# Editing a nanobody against FAM136A

The target is protein FAM136A from Eimeriidae.

Target sequence: MASLEETAKVFQGKFESMIRDITILSLPMQKKAFQCCVSCFDSHKGEPENIAECIGQCHEPSQAFNRVLQREVEGLQTTIESCQKICFNRIAPKLESASSQREKTALEEEKDACFVQCFNNGIPVIAEISGRLRRRVAN

Starting nanobody, numbered sequentially along its chain: QVQLVESGGGLVQPGGSLRLSCAASRSSIRTQDVGWYRQAPGKERESVASHGIFGSIDYADSVKGRFTISRDNAKNTVYLQMNSLKPEDTAVYYCTTKELLGPYPSWGQGTQVTVSS

Folding the sequences together gives this model.
Amino acid sequence: MASLEETAKVFQGKFESMIRDITILSLPMQKKAFQCCVSCFDSHKGEPENIAECIGQCHEPSQAFNRVLQREVEGLQTTIESCQKICFNRIAPKLESASSQREKTALEEEKDACFVQCFNNGIPVIAEISGRLRRRVAN
Amino acid sequence: QVQLVESGGGLVQPGGSLRLSCAASRSSIRTQDVGWYRQAPGKERESVASHGIFGSIDYADSVKGRFTISRDNAKNTVYLQMNSLKPEDTAVYYCTTKELLGPYPSWGQGTQVTVSS
Repeated sequence: MASLEETAKVFQGKFESMIRDITILSLPMQKKAFQCCVSCFDSHKGEPENIAECIGQCHEPSQAFNRVLQREVEGLQTTIESCQKICFNRIAPKLESASSQREKTALEEEKDACFVQCFNNGIPVIAEISGRLRRRVAN
Repeated sequence: QVQLVESGGGLVQPGGSLRLSCAASRSSIRTQDVGWYRQAPGKERESVASHGIFGSIDYADSVKGRFTISRDNAKNTVYLQMNSLKPEDTAVYYCTTKELLGPYPSWGQGTQVTVSS
């Protein structure tokens, strides 16, 4: 059985890998935004306020994608946190009433195993998030 | 862009404690990796502690057991509790955050910590 520390690192690694892939897929959107910005200078030559407004609009698609990404990641954080809260609520009272070191050690191991399951169950959710984000950035 | 302001630095005797705070504004840090770096005179900036968005925490070997990083997402604030301070901990301490898609970390202005008799 992998330790809680090892499991959390695997989860973090899979999450970071997903973010790297999404970042790469988002590069054409970012390029288009900068091309749009360059065009603002041509369309509004000599008009600094209009150039600034135009540039702001060029970045709207990237900002919209970023908001979707933030929402997805916050949902994943909530999923893990809620699972861990359930683990804590079941085990913490037993730890408070434990009378021996052996009993305390067993309960800590049980808590860790519960948290490990939270992360393991979260890994497929990363894949689901990735799928949604890939579809969003492709459009 | 997130804006970071550190506070809580100062002069303290060896063995003492300080708690650094880093107030973030303009963006939430909930989905940002956060950390603390430090830079002593004439040395390169080094990582002290980091706190991932799913709760992973790493410390430099030189501070393990003495320093504790934490975050309060509701207050949009990062903390570094520094105990058992040594003269070697004297440095400017910088709060950092990194956005999910951003290529660059954000940095605060730094806060001076001086550990001296």

All structures and outcomes here are computational predictions of the binding interface, not measurements.

## 1. T31Y+S56Y

In the nanobody's CDR1 loop, Thr31 hydrogen-bonds to the target's Gln70 and rests against Val73 and Glu74. Ser56, in CDR2, only grazes target Gln12. In the T31Y+S56Y mutant, binding is predicted to be weaker than in the parent sequence, which is kept.

Tyr31 bonds to target Glu74 instead of Gln70 and leans on Gln77, while Tyr56 reaches Ala8 and Lys9. The binder's Arg30 loses hydrogen bonds to target Gln77 and Thr78. The ring at 31 may crowd its neighbor, though either edit could be responsible.

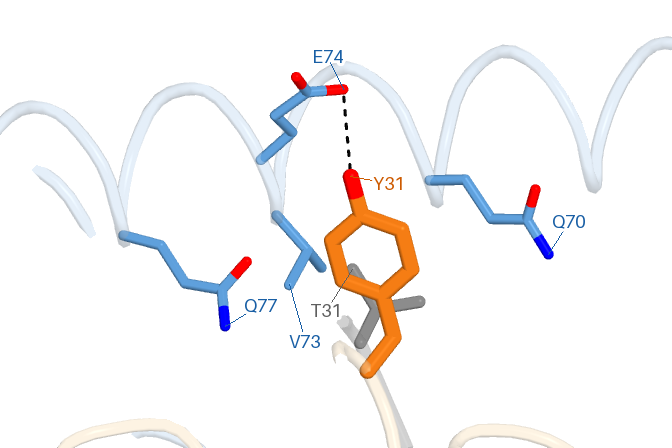
T31Y, with the old side chain in gray, the new one in orange, and target residues Gln70, Val73, Glu74 and Gln77 in blue. Throughout, dashed lines are the polar contacts of just the one model drawn; a bond that most other predictions lack is treated as absent in the text.

## 2. L101Q

The binder's Leu101, in CDR3, lies against target Thr23, Phe65 and Leu69. For binding to the target, L101Q is predicted to be beneficial, and it enters the parent sequence.

Gln101 keeps the Leu69 contact and hydrogen-bonds to Thr23. Satisfying that hydroxyl, which leucine cannot do, probably outweighs losing Phe65.

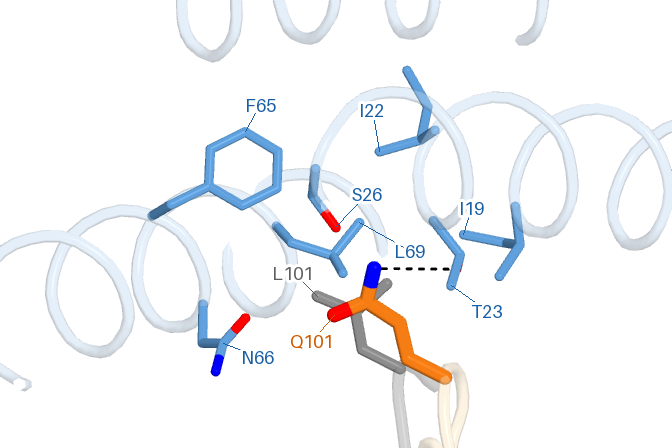
L101Q beside target Thr23, Phe65 and Leu69.

## 3. T31Q

The binder's Thr31 now hydrogen-bonds to target Gln70 and touches both it and Val73. In the prediction, T31Q helps binding, so it is carried forward.

Gln31 keeps both neighbors and bonds to the backbone of Gln70. The binder's Arg30 trades a hydrogen bond to target Gln77 for a salt bridge with Glu74. The longer, flexible amide seems to reach the helix backbone while letting Arg30 find that charge.

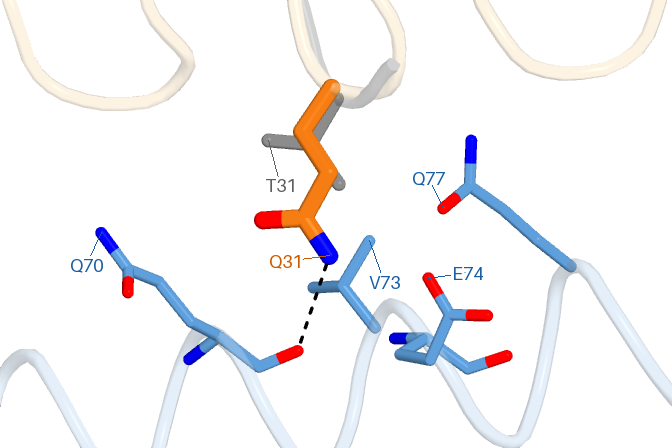
T31Q near target Gln70, Val73, Glu74 and Gln77.

## 4. G102E

Gly102, in the binder's CDR3, has no lasting contact with the target. With G102E, computed binding is about as strong as in the parent sequence, which stays unchanged.

Glu102 finds no partner either, so its charge presumably sits in solvent.

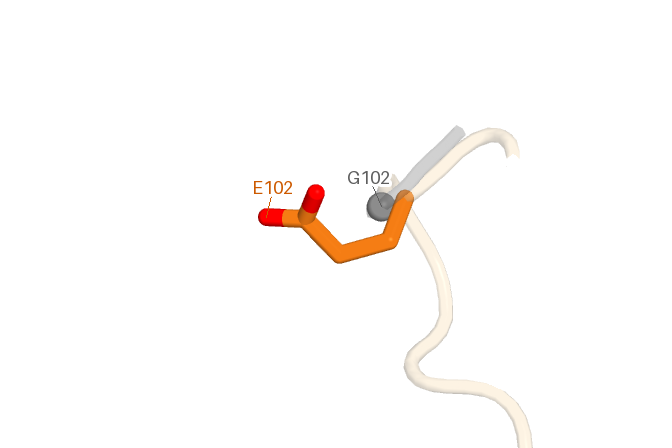
G102E, with no target residue near enough to show.

## 5. D33N+Q101F

The binder's Asp33, in CDR1, hydrogen-bonds to target Gln12 but lies near the similarly charged Glu16. Gln101 contacts target Thr23 and Leu69. D33N+Q101F is predicted to be highly detrimental and is discarded.

The mutant has no reliable binding pose, so its contacts cannot be read. Asparagine removes a possible repulsion, while phenylalanine cannot keep the hydrogen bond to Thr23, but their effects are inseparable here.

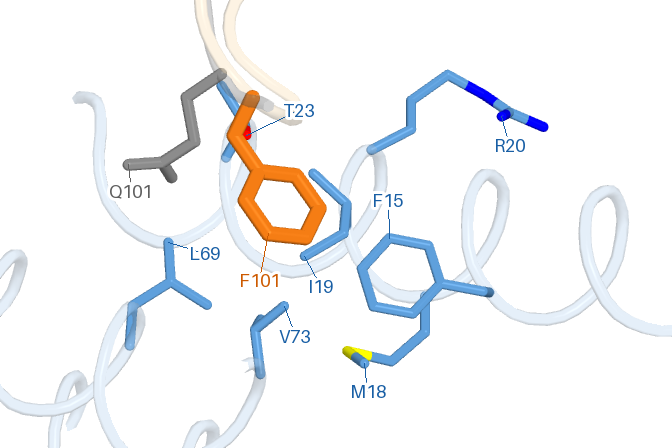
Q101F laid onto the parent's pose, near target Ile19, Thr23 and Leu69.

## 6. I57T

Ile57, in the binder's CDR2, only brushes target Glu5 and Lys9. I57T is inconsequential for modelled binding, and the parent sequence stands.

Thr57 still skims Lys9, and the binder's Gln31 loses some packing against target Gln70. Position 57 appears too peripheral to matter much.

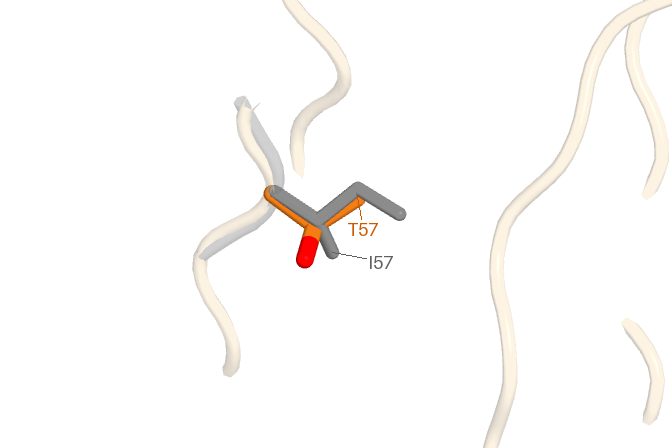
I57T, with no target residue close enough to draw.

## 7. L100I

The binder's Leu100, in CDR3, sits against target Phe15 and Val73. The L100I mutant is expected to bind about as strongly as the parent sequence, so leucine stays.

Ile100 touches the same two residues. This hydrophobic patch seems to accept either branching pattern in a side chain of this size.

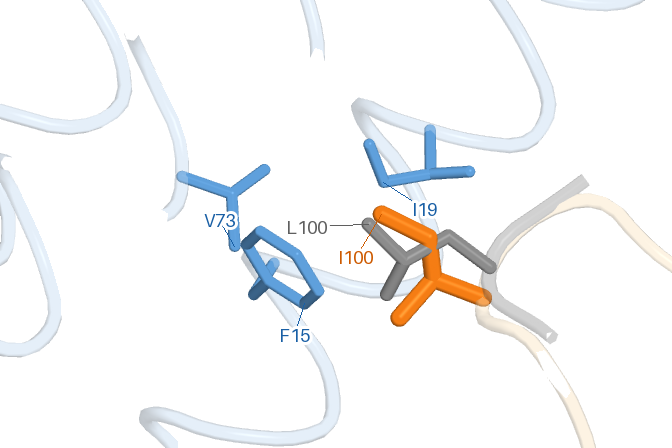
L100I beside target Phe15, Ile19 and Val73.

## 8. Q31N

The binder's Gln31 bonds to the backbone of target Gln70 and nestles against that residue and Val73. Q31N is detrimental to predicted binding and is dropped.

Asn31 makes only glancing contact with target Gln70 and Gln77, and the salt bridge from binder Arg30 to target Glu74 disappears. The amide is the same but the chain is one carbon shorter, which suggests that reach matters.

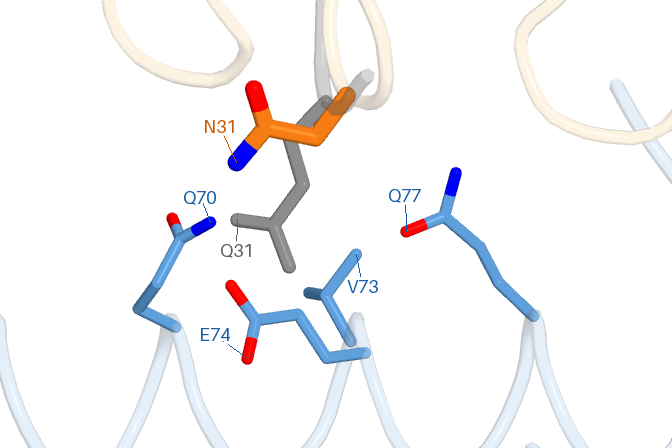
Q31N near target Gln70, Val73, Glu74 and Gln77.

## 9. F54N+S56G

In the binder's CDR2, Phe54 fits among target Phe11, Phe15, Leu76 and Gln77, while Ser56 now rests on Ala8 and Gln12. In the prediction, F54N+S56G is very harmful, and neither edit is kept.

No dependable pose emerges. Removing an aromatic ring from a largely hydrophobic site is a plausible cause, though glycine may also loosen the loop.

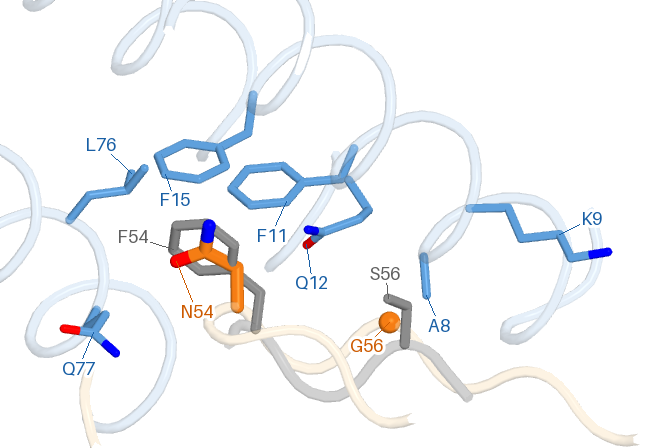
F54N+S56G with target Ala8, Phe11, Gln12, Phe15, Leu76 and Gln77.

## 10. D58Y

Asp58, in the binder's CDR2, forms a salt bridge with target Lys9. In the D58Y mutant, predicted binding roughly matches the parent sequence, which is retained.

Tyr58 makes no persistent contact, so the bridge goes unreplaced. Ion pairs at an interface's edge often contribute little, because water competes for both charges.

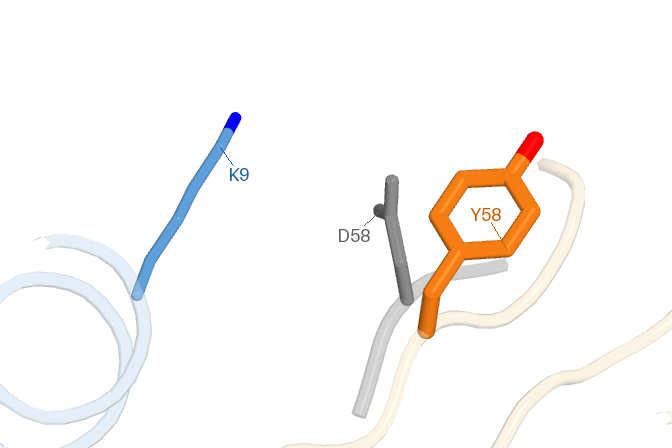
D58Y near target Lys9.

## 11. S56I+I57T

The binder's Ser56 touches target Ala8 and Gln12, and Ile57 lies just within reach of Glu5 and Lys9. S56I+I57T is predicted to benefit binding, and both edits join the parent sequence.

Ile56 settles against target Ala8 and Phe119, while Thr57 has no regular contact. The binder's Gln31 gains a hydrogen bond to target Gln77, and Asp58 loses its bridge to Lys9. Since I57T alone changed little, the gain probably comes from Ile56 extending the hydrophobic contact.

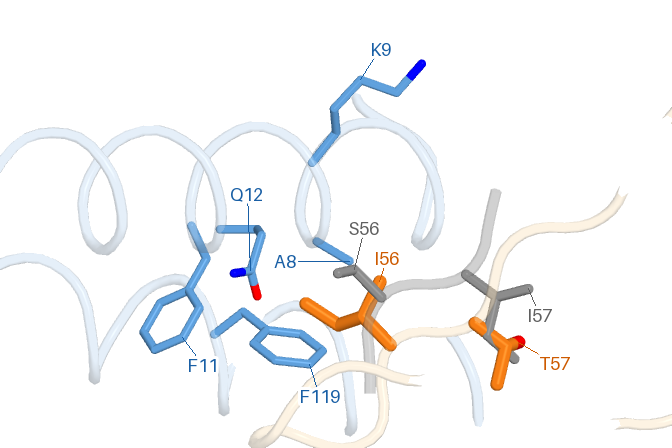
S56I+I57T near target Ala8, Lys9, Gln12 and Phe119.

## 12. L100I+Q101R

The binder's Leu100 contacts target Phe15 and Val73, while Gln101 bonds to Thr23 and touches Leu69. L100I+Q101R makes little difference to computed binding and is not adopted.

Ile100 keeps the same partners. Arg101 stays against Leu69 and hydrogen-bonds to target Asn66 instead, while the binder's Gln31 loses packing on target Gln70. As L100I was neutral alone, position 101 seems to accept another long, polar side chain.

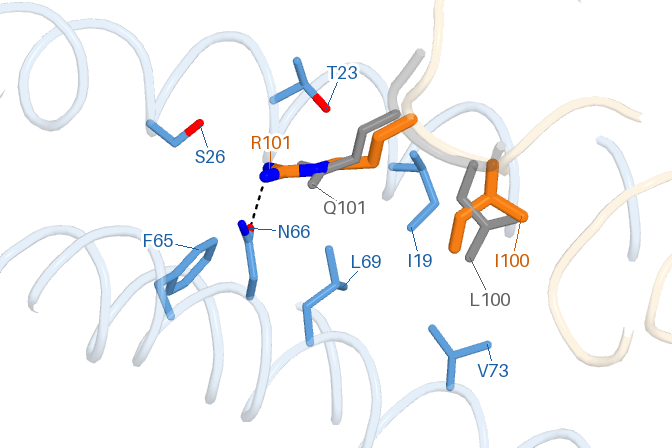
L100I+Q101R near target Thr23, Asn66, Leu69 and Val73.

## 13. Q31D+L100H

The binder's Gln31 now bonds to target Gln77 and the Gln70 backbone and touches Val73. Leu100 meets target Phe15 and Val73. With Q31D+L100H, modelled binding is far weaker than in the parent sequence, which is kept.

Asp31 loses those contacts and puts a negative charge near target Glu74. The binder's Arg30 loses its bridge to Glu74 and its packing on Gln77. His100 touches target Phe15 and Ile19 but leaves Val73. Charge repulsion and a polar ring on a hydrophobic patch may both contribute.

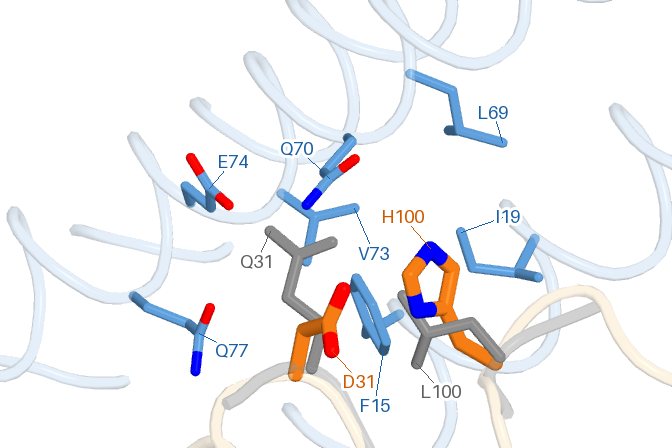
Q31D+L100H near target Phe15, Ile19, Gln70, Val73 and Glu74.

## 14. Q31N+L100Y

These edits again replace the binder's Gln31, bonded to target Gln70 and Gln77, and Leu100, set against Phe15 and Val73. Q31N+L100Y is predicted to be strongly detrimental and is set aside.

Asn31 barely reaches the target. The binder's Arg30 gains a hydrogen bond to target Thr78 but loses Glu74, and Asp33 no longer sits near Glu16. Tyr100 keeps leucine's partners and adds target Ile19. Q31N already hurt alone in an earlier parent. Tyrosine's bulk may add to the loss, although its contacts do not show why.

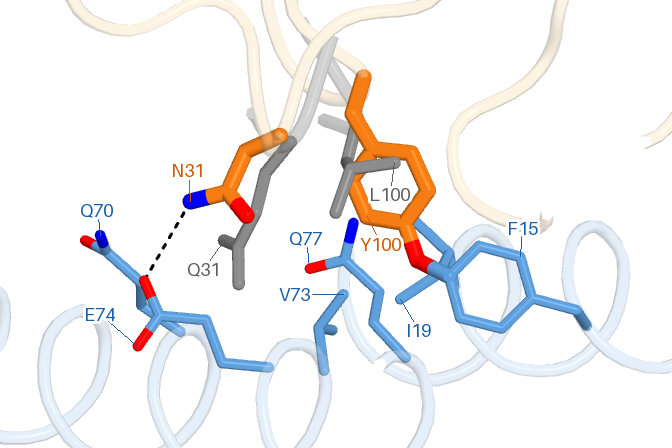
Q31N+L100Y near target Phe15, Ile19, Gln70, Val73 and Gln77.

## 15. Q31R+F54V

The binder's Gln31 bonds to target Gln70 and Gln77, and Phe54 occupies the site lined by Phe11, Phe15 and Leu76. Q31R+F54V badly harms predicted binding, so the parent sequence stands.

The pose is too uncertain to interpret. Valine may be too small for the site, and Arg31 adds a positive charge beside the binder's Arg30, but neither is tested alone.

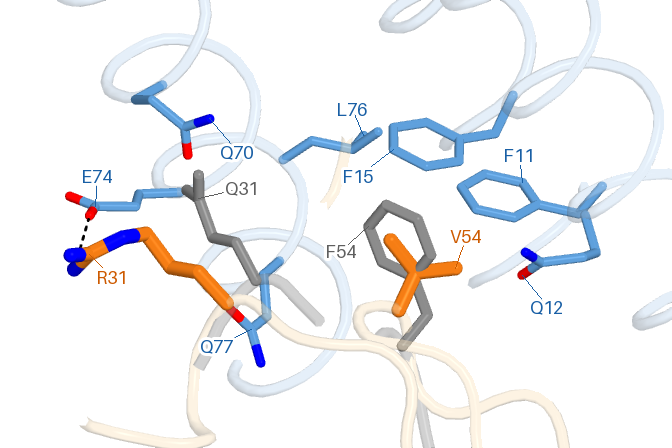
Q31R+F54V with target Phe11, Phe15, Gln70, Glu74 and Leu76.

## 16. R30G+F54Y

The binder's Arg30, in CDR1, forms salt bridges with target Glu74 and Glu81, lies against Gln77 and bonds to it through its own backbone. Phe54 contacts target Phe11, Phe15, Leu76 and Gln77. The R30G+F54Y mutant is expected to bind much more weakly than the parent sequence and is not kept.

Gly30 retains only the backbone bond, and the binder's Gln31 loses its bond to target Gln77. Tyr54 keeps every neighbor and adds target Ile80. The missing salt bridges are a likely cause, though burying tyrosine's hydroxyl could also be costly.

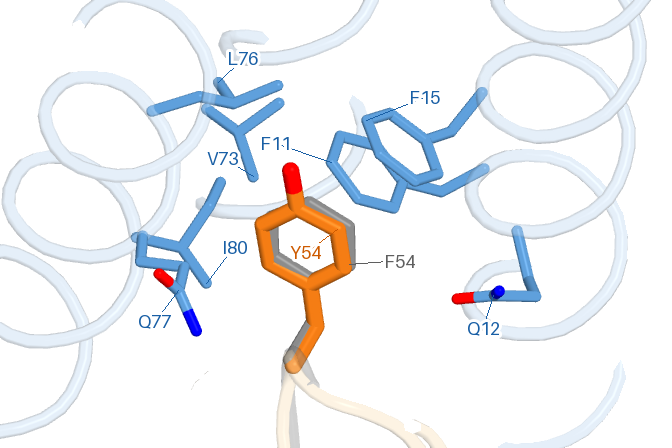
F54Y among target Phe11, Phe15, Leu76, Gln77 and Ile80.

## 17. R30K+Q101W

The binder's Arg30 pairs with target Glu74 and Glu81, while Gln101 contacts Thr23 and Leu69. R30K+Q101W is highly detrimental to computed binding and is discarded.

The nanobody adopts a different pose, in which Lys30 has no stable contact. Trp101 takes over the site Phe54 held, also touching target Ile80 and Phe119 and bonding to Gln12 and, through backbone, Gln84. Tryptophan may be drawn to this hydrophobic site, or lysine may fail to hold the original pose.

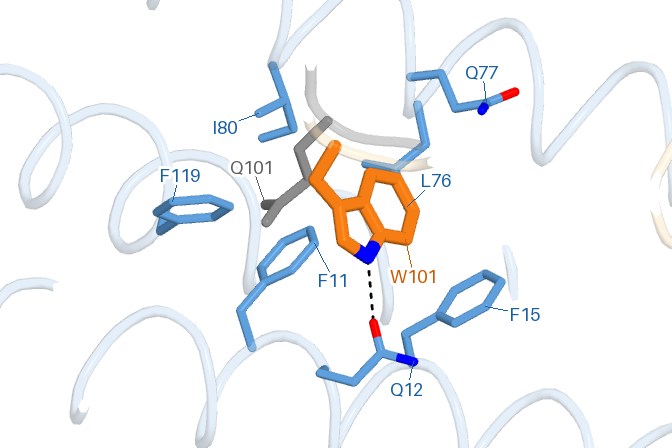
Q101W, with the parent laid onto the new pose, near target Phe11, Phe15, Leu76, Ile80 and Phe119.

## What the predictions favor

The best design is mutant 11, carrying T31Q+S56I+I57T+L101Q. It is predicted to bind far better than the start, with a confidently modelled interface.

Final sequence: QVQLVESGGGLVQPGGSLRLSCAASRSSIRQQDVGWYRQAPGKERESVASHGIFGITDYADSVKGRFTISRDNAKNTVYLQMNSLKPEDTAVYYCTTKELQGPYPSWGQGTQVTVSS

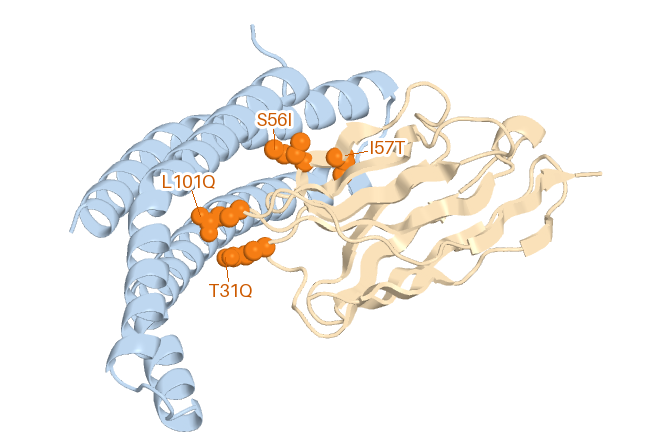
The final complex, with the target in pale blue, the binder in pale orange and the changed side chains as orange spheres.

The predictions favor hydrophobic side chains around the target's Phe15: the binder's Ile53, Phe54 and leucine or isoleucine at 100, with Ile56 extending toward target Ala8 and Phe119. Polar residues flank this core. The binder's Arg30 pairs with target Glu74 and Glu81, Gln31 reaches Gln70 and Gln77, and position 101 suits a long hydrogen-bonding side chain, glutamine for Thr23 or arginine for Asn66. Binder positions 57, 58 and 102 tolerate the edits tried.

The clearest thing to avoid is shortening Gln31 to asparagine. Replacing Arg30 or Phe54, putting an acid at 31, or placing rings at 31, 100 or 101 also accompanies predicted losses, though only in paired edits, so those cautions are less certain.